Client: The target is the bacterial protein ApaG: MDHLDPNRLIKIDVVTRFLPEQSDQESHRFVFAYDITISNQLNQPVQLLSRRWVVTDGNEHVQEIEGEGVVGEQPVIQPNESYQYTSGTVLATRVGSMYGHYTMETASGERFDAPIPAFTLAQPNALH

The starting antibody Fv, numbered sequentially along each chain, is: VH: EVQLVESGGGLVQPGGSLRLSCAASGYLILFSKVNWVRQAPGKGLEWVGRIYPFDGETQYSGKFKGRFTISADTSKNTAYLQMNSLRAEDTAVYYCAREKRGEGIGFDVWGQGTLVTVSS VL: DIQMTQSPSSLSASVGDRVTITCRSSQSLQRYLGGTKLEWYQQKPGKAPKLLIYKGSKLLSGVPSRFSGSGSGTDFTLTISSLQPEDFATYYCFQGLKGSWTFGQGTKVEIK

Here is the predicted structure of the unmutated complex.
């Protein structure tokens, strides 16, 4: 592969959900889940080492979250396979957004960041 | 302040059952794995198992498979350890512990423990 | 299961001494790209354990710098460079690979 950034061969799909049973409007607690699928299109294994998130709520308060792994794991994703996990966050507002990256390492030792494009967290009907 | 508090320990006869609770405050357990660790009097630490409360997925030490069941009630922010067919060697202090969220590292918050005594 | 064996089972030392505790695993704890799944815990009598070191050598925030961890593969070491009275405790290594996680049997450190 003549060019490149291995991050172009890591596909990240995000589906979000609002969790009403875990949320409480009177306490300004809005709980969201995000279901993430990470697909390895490289020709070698890749390991997820760490993550970094930037979370912005509806009042434009920004929180940065970083740590090793995801959900207590540092998965090795084989060529043409995917890893799926669910985690979540709590906002003080009915809407917000997230973006970030995963830091990955190939079996050959190349380390790179796989960016996660921004996505919206929203209580249903909060975007009218 | 993040806290875990175990309860439900006590005296039980061999063959009996007991349910321990691990009540969390200061954070939601929904997206954090909860672990159970025990320590017999004068002995070392022994990992029992864990649960991801979001989906209920569990993992157990092979020593406890079939006798102990870990569960969670996210509406009560509480995890449980159901112990059945208890034996004298199950006498121990039982701790619950949180894995630090999303970092895949050790148990950063522990409860104070609850004592289970299995004796006739 | 991965067996974790600590040495010594107990020791006595004076304030200011350098103390070394070893931990040996029955299998390599280097199963993934990067990282070692080895932790050290301190437990004082009547108290819950506390995490000191993770990934073999990384100090948890708030842990005094006199504590250090080293090693790789199957052989790991916890070192206290200058023993203090508050370091009187039992120390456990722990393997955190996927599967049935295990603690070492513990090393009791007593102050002379």
């Amino acid at each position: 592969m003549d060019h490149l950034d291995p991050n172009r061969l890591i596909k990240i799909d995000v589906v979000t959900r609002f969790l009403p049973e875990q949320s409480d409007q009177e306490s300004h607690r809005f709980v969201f889940a995000y279901d993430i699928t990470i697909s390895n299109q490289l020709n070698q294994p890749v390991q997820l080492l760490s993550r970094r998130w930037v979370v912005t709520d509806g009042n434009e308060h920004v929180q940065e979250i970083e740590g090793e792994g995801v959900v207590g794991e540092q998965p090795v994703i084989q060529p043409n396979e995917s890893y799926q996990y669910t985690s979540g966050t709590v906002l003080a507002t009915r809407v917000g957004s997230m973006y970030g990256h995963y830091t990955m390492e190939t079996a050959s030792g190349e380390r790179f960041d796989a960016p996660i494009p921004a996505f919206t967290l929203a209580q249903p009907n909060a975007l009218h | 302040e993040v806290q875990l508090v175990e309860s439900g320990g006590g005296l039980v006869q061999p063959g009996g059952s007991l349910r321990l609770s691990c009540a969390a405050s200061g954070y939601l357990i929904l997206f954090s794995k909860v672990n159970w660790v025990r320590q017999a009097p004068g002995k070392g630490l022994e990992w029992v198992g864990r649960i991801y409360p979001f989906d209920g997925e569990t993992q157990y030490s092979g020593k406890f498979k079939g006798r102990f069941t870990i569960s969670a009630d996210t509406s009560k922010n509480t995890a449980y350890l159901q112990m059945n067919s208890l034996r004298a060697e199950d006498t121990a202090v039982y701790y619950c512990a949180r894995e630090k969220r999303g970092e895949g590292i050790g148990f950063d918050v522990w409860g104070q423990g609850t004592l289970v005594t299995v004796s006739s | 299961d991965i067996q974790m064996t600590q040495s010594p089972s107990s020791l006595s030392a004076s304030v200011g001494d350098r103390v070394t505790i070893t931990c040996r695993s029955s299998q390599s704890l280097q199963r993934y790209l990067g990282g070692t799944k080895l932790e050290w815990y301190q437990q004082k009598p009547g108290k819950a354990p506390k995490l000191l070191i993770y990934k073999g050598s990384k100090l948890l925030s708030g842990v005094p710098s006199r504590f250090s961890g080293s090693g790789s593969g199957t052989d790991f070491t916890l070192t206290i460079s200058s023993l203090q009275p508050e370091d009187f405790a039992t120390y456990y290594c722990f393997q955190g690979l996927k599967g049935s996680w295990t603690f070492g049997q513990g090393t009791k450190v007593e102050i002379k």

Consultant: All the structures and binding effects I describe are computed predictions, not measurements.

Client: Heavy Y52, in CDR-H2, rests on target V71 and hydrogen-bonds to the backbone of T86. Does Y52H compromise binding?

Consultant: Yes, severely, by prediction. No reliable pose emerges. Histidine is shorter and more polar, so it probably cannot provide both the packing and the bond.

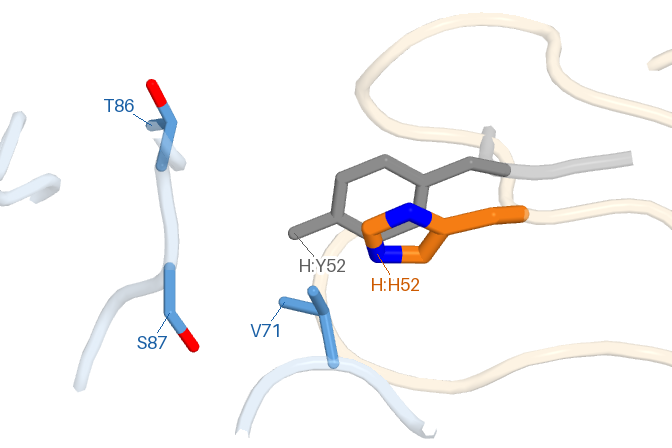
Heavy Y52H by target V71, T86 and S87, with the old side chain gray, the new orange and target residues blue. Here and below, any dashes link polar atoms that lie close in one sampled model; the discussion ignores those that don't recur across predictions.

Client: Heavy F54, in the same loop, lies against target A33 and T86. Does F54Y enhance binding?

Consultant: No, predicted binding is essentially unaltered. Tyrosine keeps T86 and hydrogen-bonds to target R17, but heavy G102 loses its bond to target R51. Gain and loss may cancel.

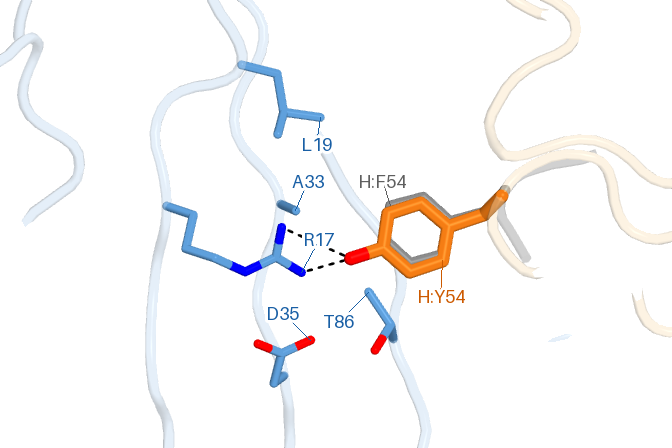
Heavy F54Y near target R17, A33 and T86.

Client: That G102, in CDR-H3, bonds to target R51 through its backbone. How would G102H change engagement?

Consultant: It weakens predicted engagement. The bond disappears, and histidine only grazes target E66 and G67. The loop may need glycine's flexibility to reach R51.

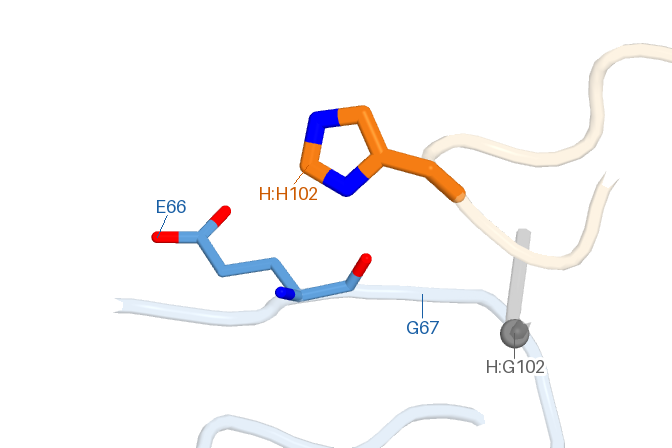
Heavy G102H near target E66 and G67, with the old binder overlaid on the new pose.

Client: Take heavy F54 again, on target A33 and T86. Which way does binding move with F54V?

Consultant: Upward in the model, so this candidate becomes the parent. Valine keeps T86, and heavy L28 and F31 gain contact with target V31, although heavy R50 loses its salt bridge to target E73. A smaller side chain may let CDR-H1 settle closer.

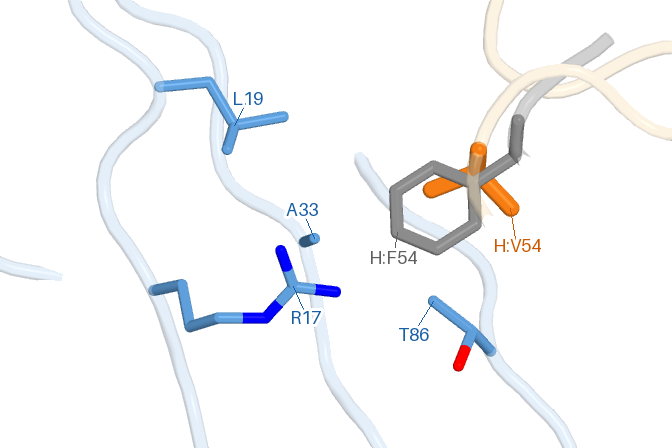
Heavy F54V near target L19, A33 and T86.

Client: Heavy F31, in CDR-H1, covers target V31, A33, S87 and G88. Is binding worse or better with F31E?

Consultant: Much worse, most likely, and the model finds no dependable pose. Burying a charge against this largely nonpolar patch is probably costly.

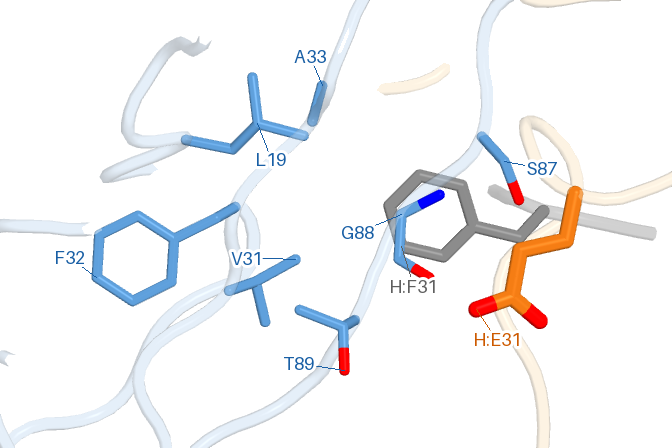
Heavy F31E by target V31, A33, S87 and G88.

Client: In CDR-L1, light L33 leans on target Q47 and light G34 brushes Q74. Might L33G with G34Q bind more poorly?

Consultant: No, binding should be similar, so the parent stays. Glycine hardly reaches Q47, while glutamine settles against Q74, perhaps trading one modest contact for another.

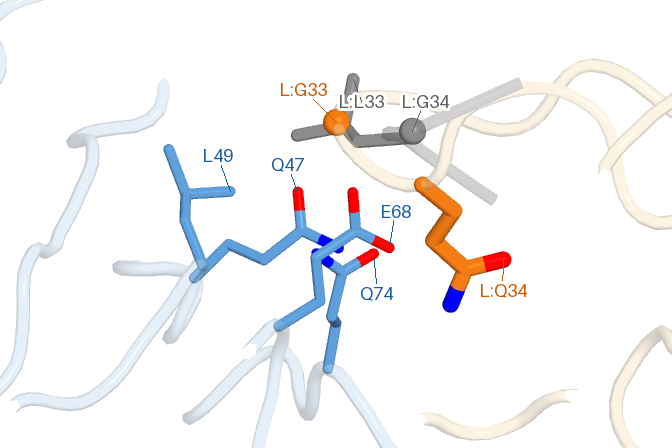
Light L33G and G34Q near target Q47 and Q74.

Client: Heavy G104, in CDR-H3, has no lasting target contact. Does G104L compromise binding relative to the parent?

Consultant: No, it's a predicted improvement, and we carry it forward. Leucine nestles against target E68, G72, E73 and Q74, and heavy Y52 adds packing on target T86. It seems to fill unused space, since even polar residues offer backbone and side-chain carbons to rest on.

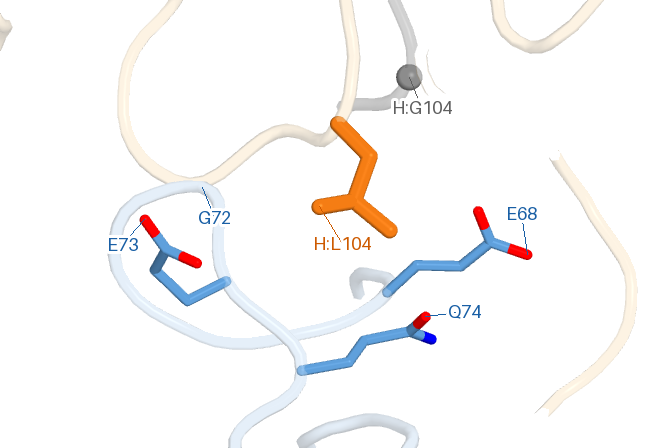
Heavy G104L among target E68, G72, E73 and Q74.

Client: Heavy F31 sits on target V31, A33, S87 and G88, and light K55, in CDR-L2, forms a salt bridge with target E68. Does F31R with K55P enhance binding?

Consultant: No, it sharply reduces predicted binding and leaves no credible pose. Arginine brings charge to the nonpolar patch, while proline removes the bridge and constrains the backbone. Either could be responsible.

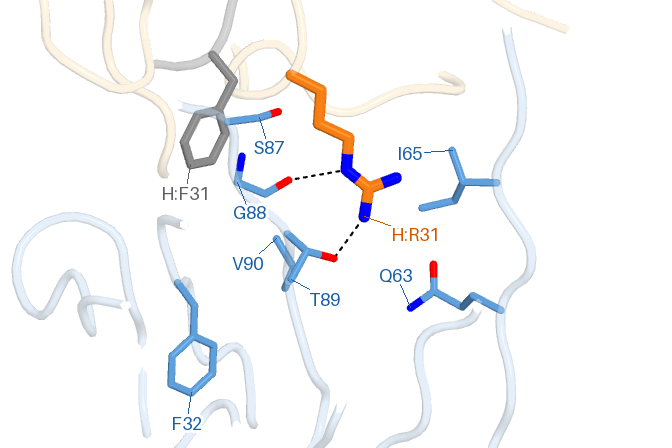
Heavy F31R near target S87, G88 and T89.

Client: Light G34 now makes no steady contact. How would G34Q alone change engagement?

Consultant: It leaves modelled engagement about unchanged and isn't kept. Glutamine skims target Q47 and Q74, and light K58 gains a salt bridge to target E68. These contacts appear too peripheral to matter much.

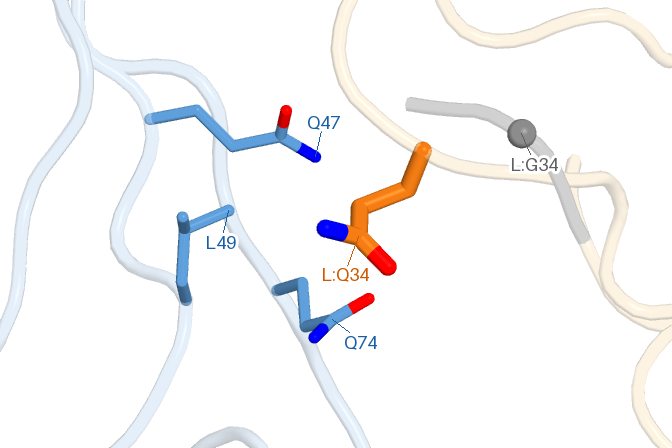
Light G34Q near target Q47, L49 and Q74.

Client: Heavy E103, in CDR-H3, only grazes target R51 and G72, and light G34 is still out of contact. Which direction does binding take with E103T plus G34Q?

Consultant: Upward, by prediction, and both swaps join the parent. Threonine lightly touches target E68 and G72, and glutamine brushes L49 and R111. Since G34Q alone changed little, E103T probably matters more, though they may cooperate. Such faint contacts don't explain the gain; removing a negative charge near target E68 might.

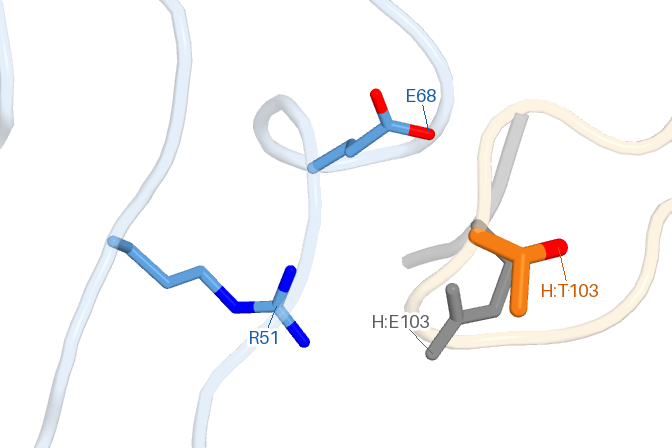
Heavy E103T near target R51 and E68.

Client: Light K55 still pairs with target E68. Does binding get worse or better with K55N?

Consultant: Most likely neither, so lysine stays. Asparagine makes no lasting contact, but light K58 takes over the bridge to E68, and light L33 reaches target A107. The nearby lysine plausibly compensates.

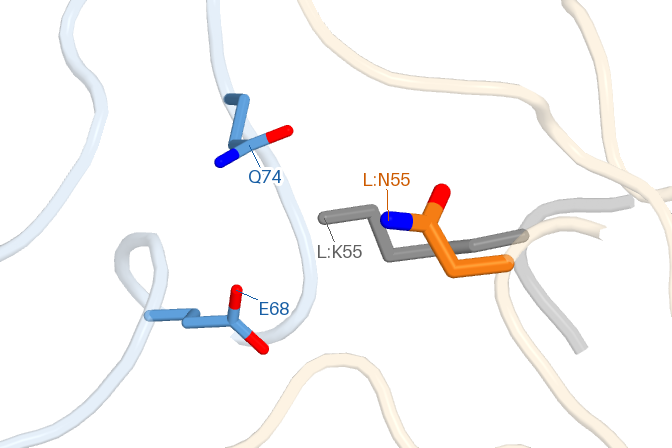
Light K55N near target E68 and Q74.

Client: Heavy R101, in CDR-H3, hydrogen-bonds to the backbone of target G88. Might R101D bind more poorly?

Consultant: Yes, poorer binding is expected. Yet aspartate bonds to target S87 and the V71 backbone and packs on V71, while light L33 gains target V76. New contacts needn't help: losing the G88 bond and adding negative charge to an acidic neighborhood may outweigh them.

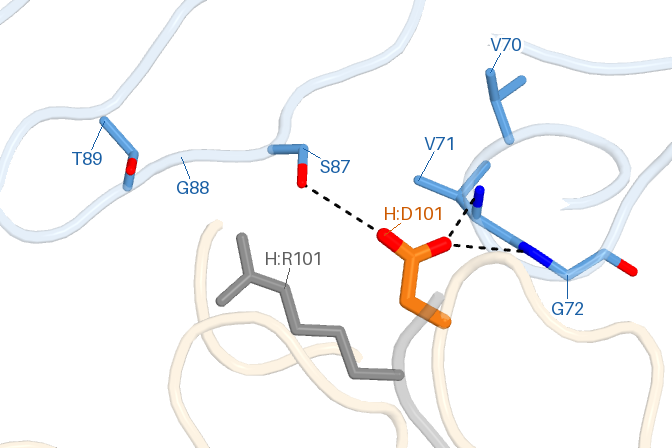
Heavy R101D near target V71, S87 and G88.

Client: Light Q30, in CDR-L1, has no persistent contact. Does Q30N compromise binding?

Consultant: No, it roughly matches the parent in the model and isn't adopted. Asparagine also stays clear of the target, so this conservative swap presumably has little to disturb.

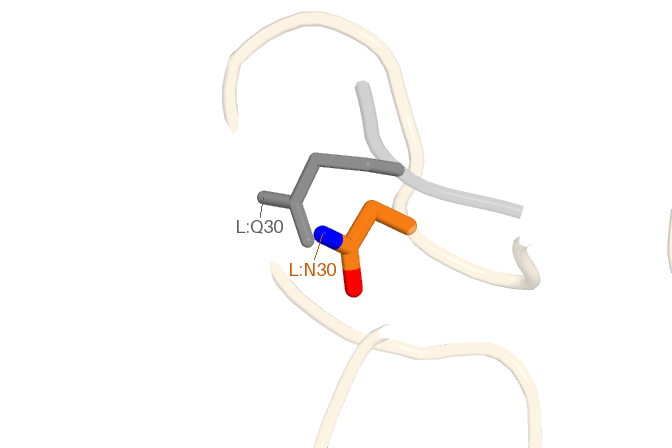
Light Q30N, with no target residue close enough to draw.

Client: Heavy F31 contacts target V31, S87 and G88, while heavy Y52 packs on V71 and T86 and bonds to the T86 backbone. Does F31H with Y52T enhance binding?

Consultant: No, predicted binding falls steeply, with no trustworthy pose. Both large rings give way to smaller polar groups, probably stripping away central packing, but I can't apportion the loss.

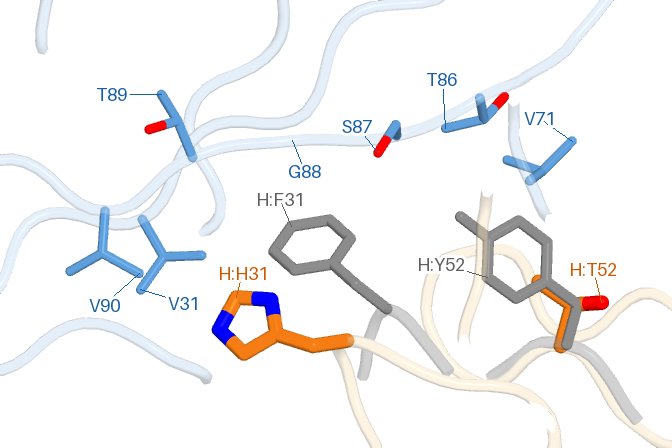
Heavy F31H and Y52T by target V31, V71, T86, S87 and G88.

Client: How would heavy F31M change engagement, at that same site on target V31, S87 and G88?

Consultant: It greatly weakens computed engagement, and again no pose is convincing. Methionine is hydrophobic, so that alone seems insufficient. Taken with the other swaps here, this suggests the site needs a flat, nonpolar ring.

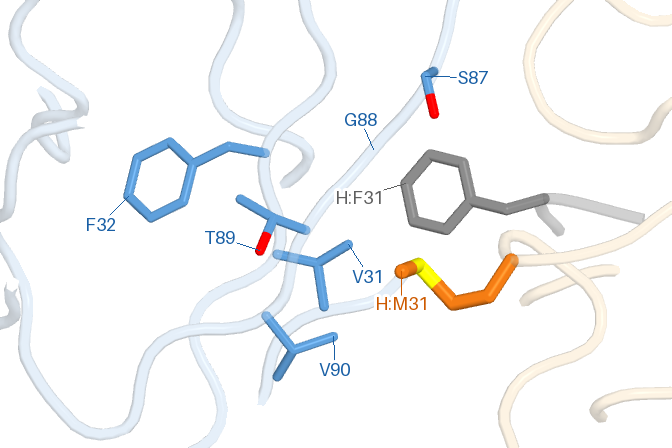
Heavy F31M by target V31, S87 and G88.

Client: In CDR-L1, light R31 brushes target Q47, and light Y32 rests on Q47, V76 and A107. Which way does binding go with R31N plus Y32P?

Consultant: Steeply downward, as predicted binding goes. Neither new residue holds a contact. Losing tyrosine's broad surface, or bending the loop with proline, is a plausible cause, but neither swap appears alone.

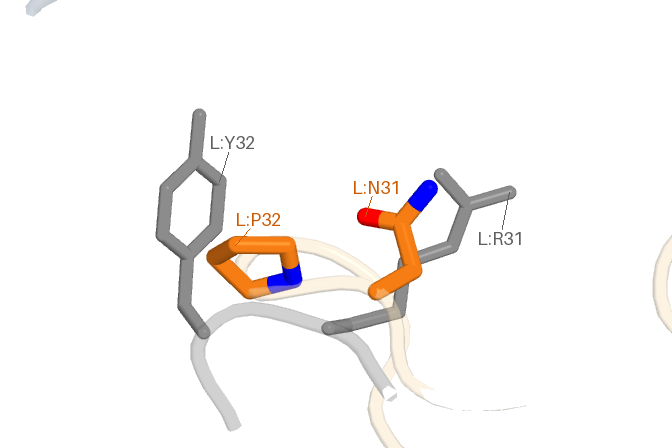
Light R31N and Y32P, with the old binder overlaid on the new pose.

Client: Heavy V54 touches target T86, and light K37, in CDR-L1, hydrogen-bonds to the backbone of target G72. Is binding worse or better with V54L plus K37R?

Consultant: Worse, most likely. Leucine contacts T86 and S87, but arginine loses the G72 bond. Heavy L28 gains target R29, and target V76 passes from light Y32 to L33. Extra bulk at either site may shift the fit; their effects can't be separated.

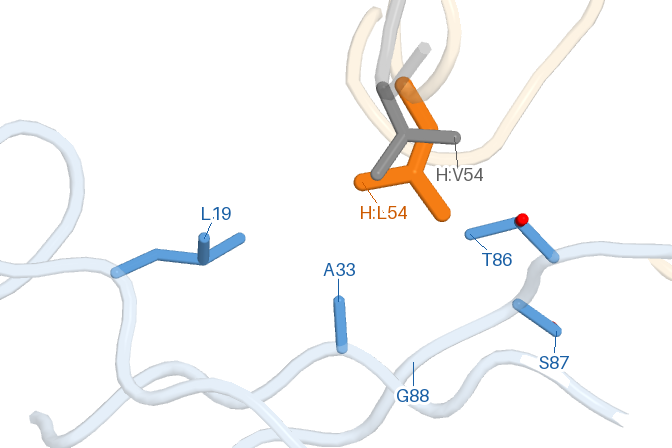
Heavy V54L near target A33, T86 and S87.

Client: Which design comes out best overall?

Consultant: The parent carrying heavy F54V, E103T and G104L with light G34Q. It is predicted to bind far better than the start, with a confidently modelled interface.

Its sequence is: VH: EVQLVESGGGLVQPGGSLRLSCAASGYLILFSKVNWVRQAPGKGLEWVGRIYPVDGETQYSGKFKGRFTISADTSKNTAYLQMNSLRAEDTAVYYCAREKRGTLIGFDVWGQGTLVTVSS VL: DIQMTQSPSSLSASVGDRVTITCRSSQSLQRYLQGTKLEWYQQKPGKAPKLLIYKGSKLLSGVPSRFSGSGSGTDFTLTISSLQPEDFATYYCFQGLKGSWTFGQGTKVEIK

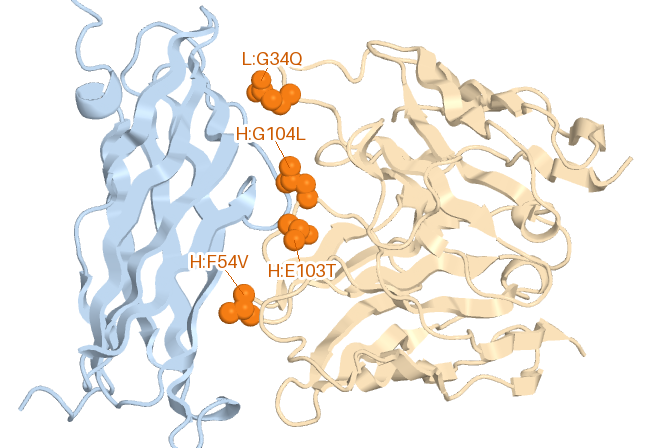
The final complex, with the target pale blue, the binder pale orange and the changed side chains as orange spheres.

Client: So what does this target want from a binder?

Consultant: The predictions favor aromatic anchors: heavy F31 over target V31, S87 and G88, and heavy Y52 across V71 and T86. Light Y32, on target Q47, V76 and A107, may be another. Around them, they favor compact valine at heavy 54 and a space-filling leucine at heavy 104, against target E68 and G72 to Q74. Neutral threonine at heavy 103 probably helps.

For polar contacts, they favor heavy R101 bonding to target G88 and glycine at heavy 102 reaching R51. The best model also retains heavy K33 on target V71 and E73, light K37 on G72, and a light-chain lysine by E68. Light 30 and 34 look tolerant.

The predictions argue against replacing the anchor rings, even with histidine or methionine, against bulk at heavy 102, and against acidic side chains at heavy 31, 101 and perhaps 103.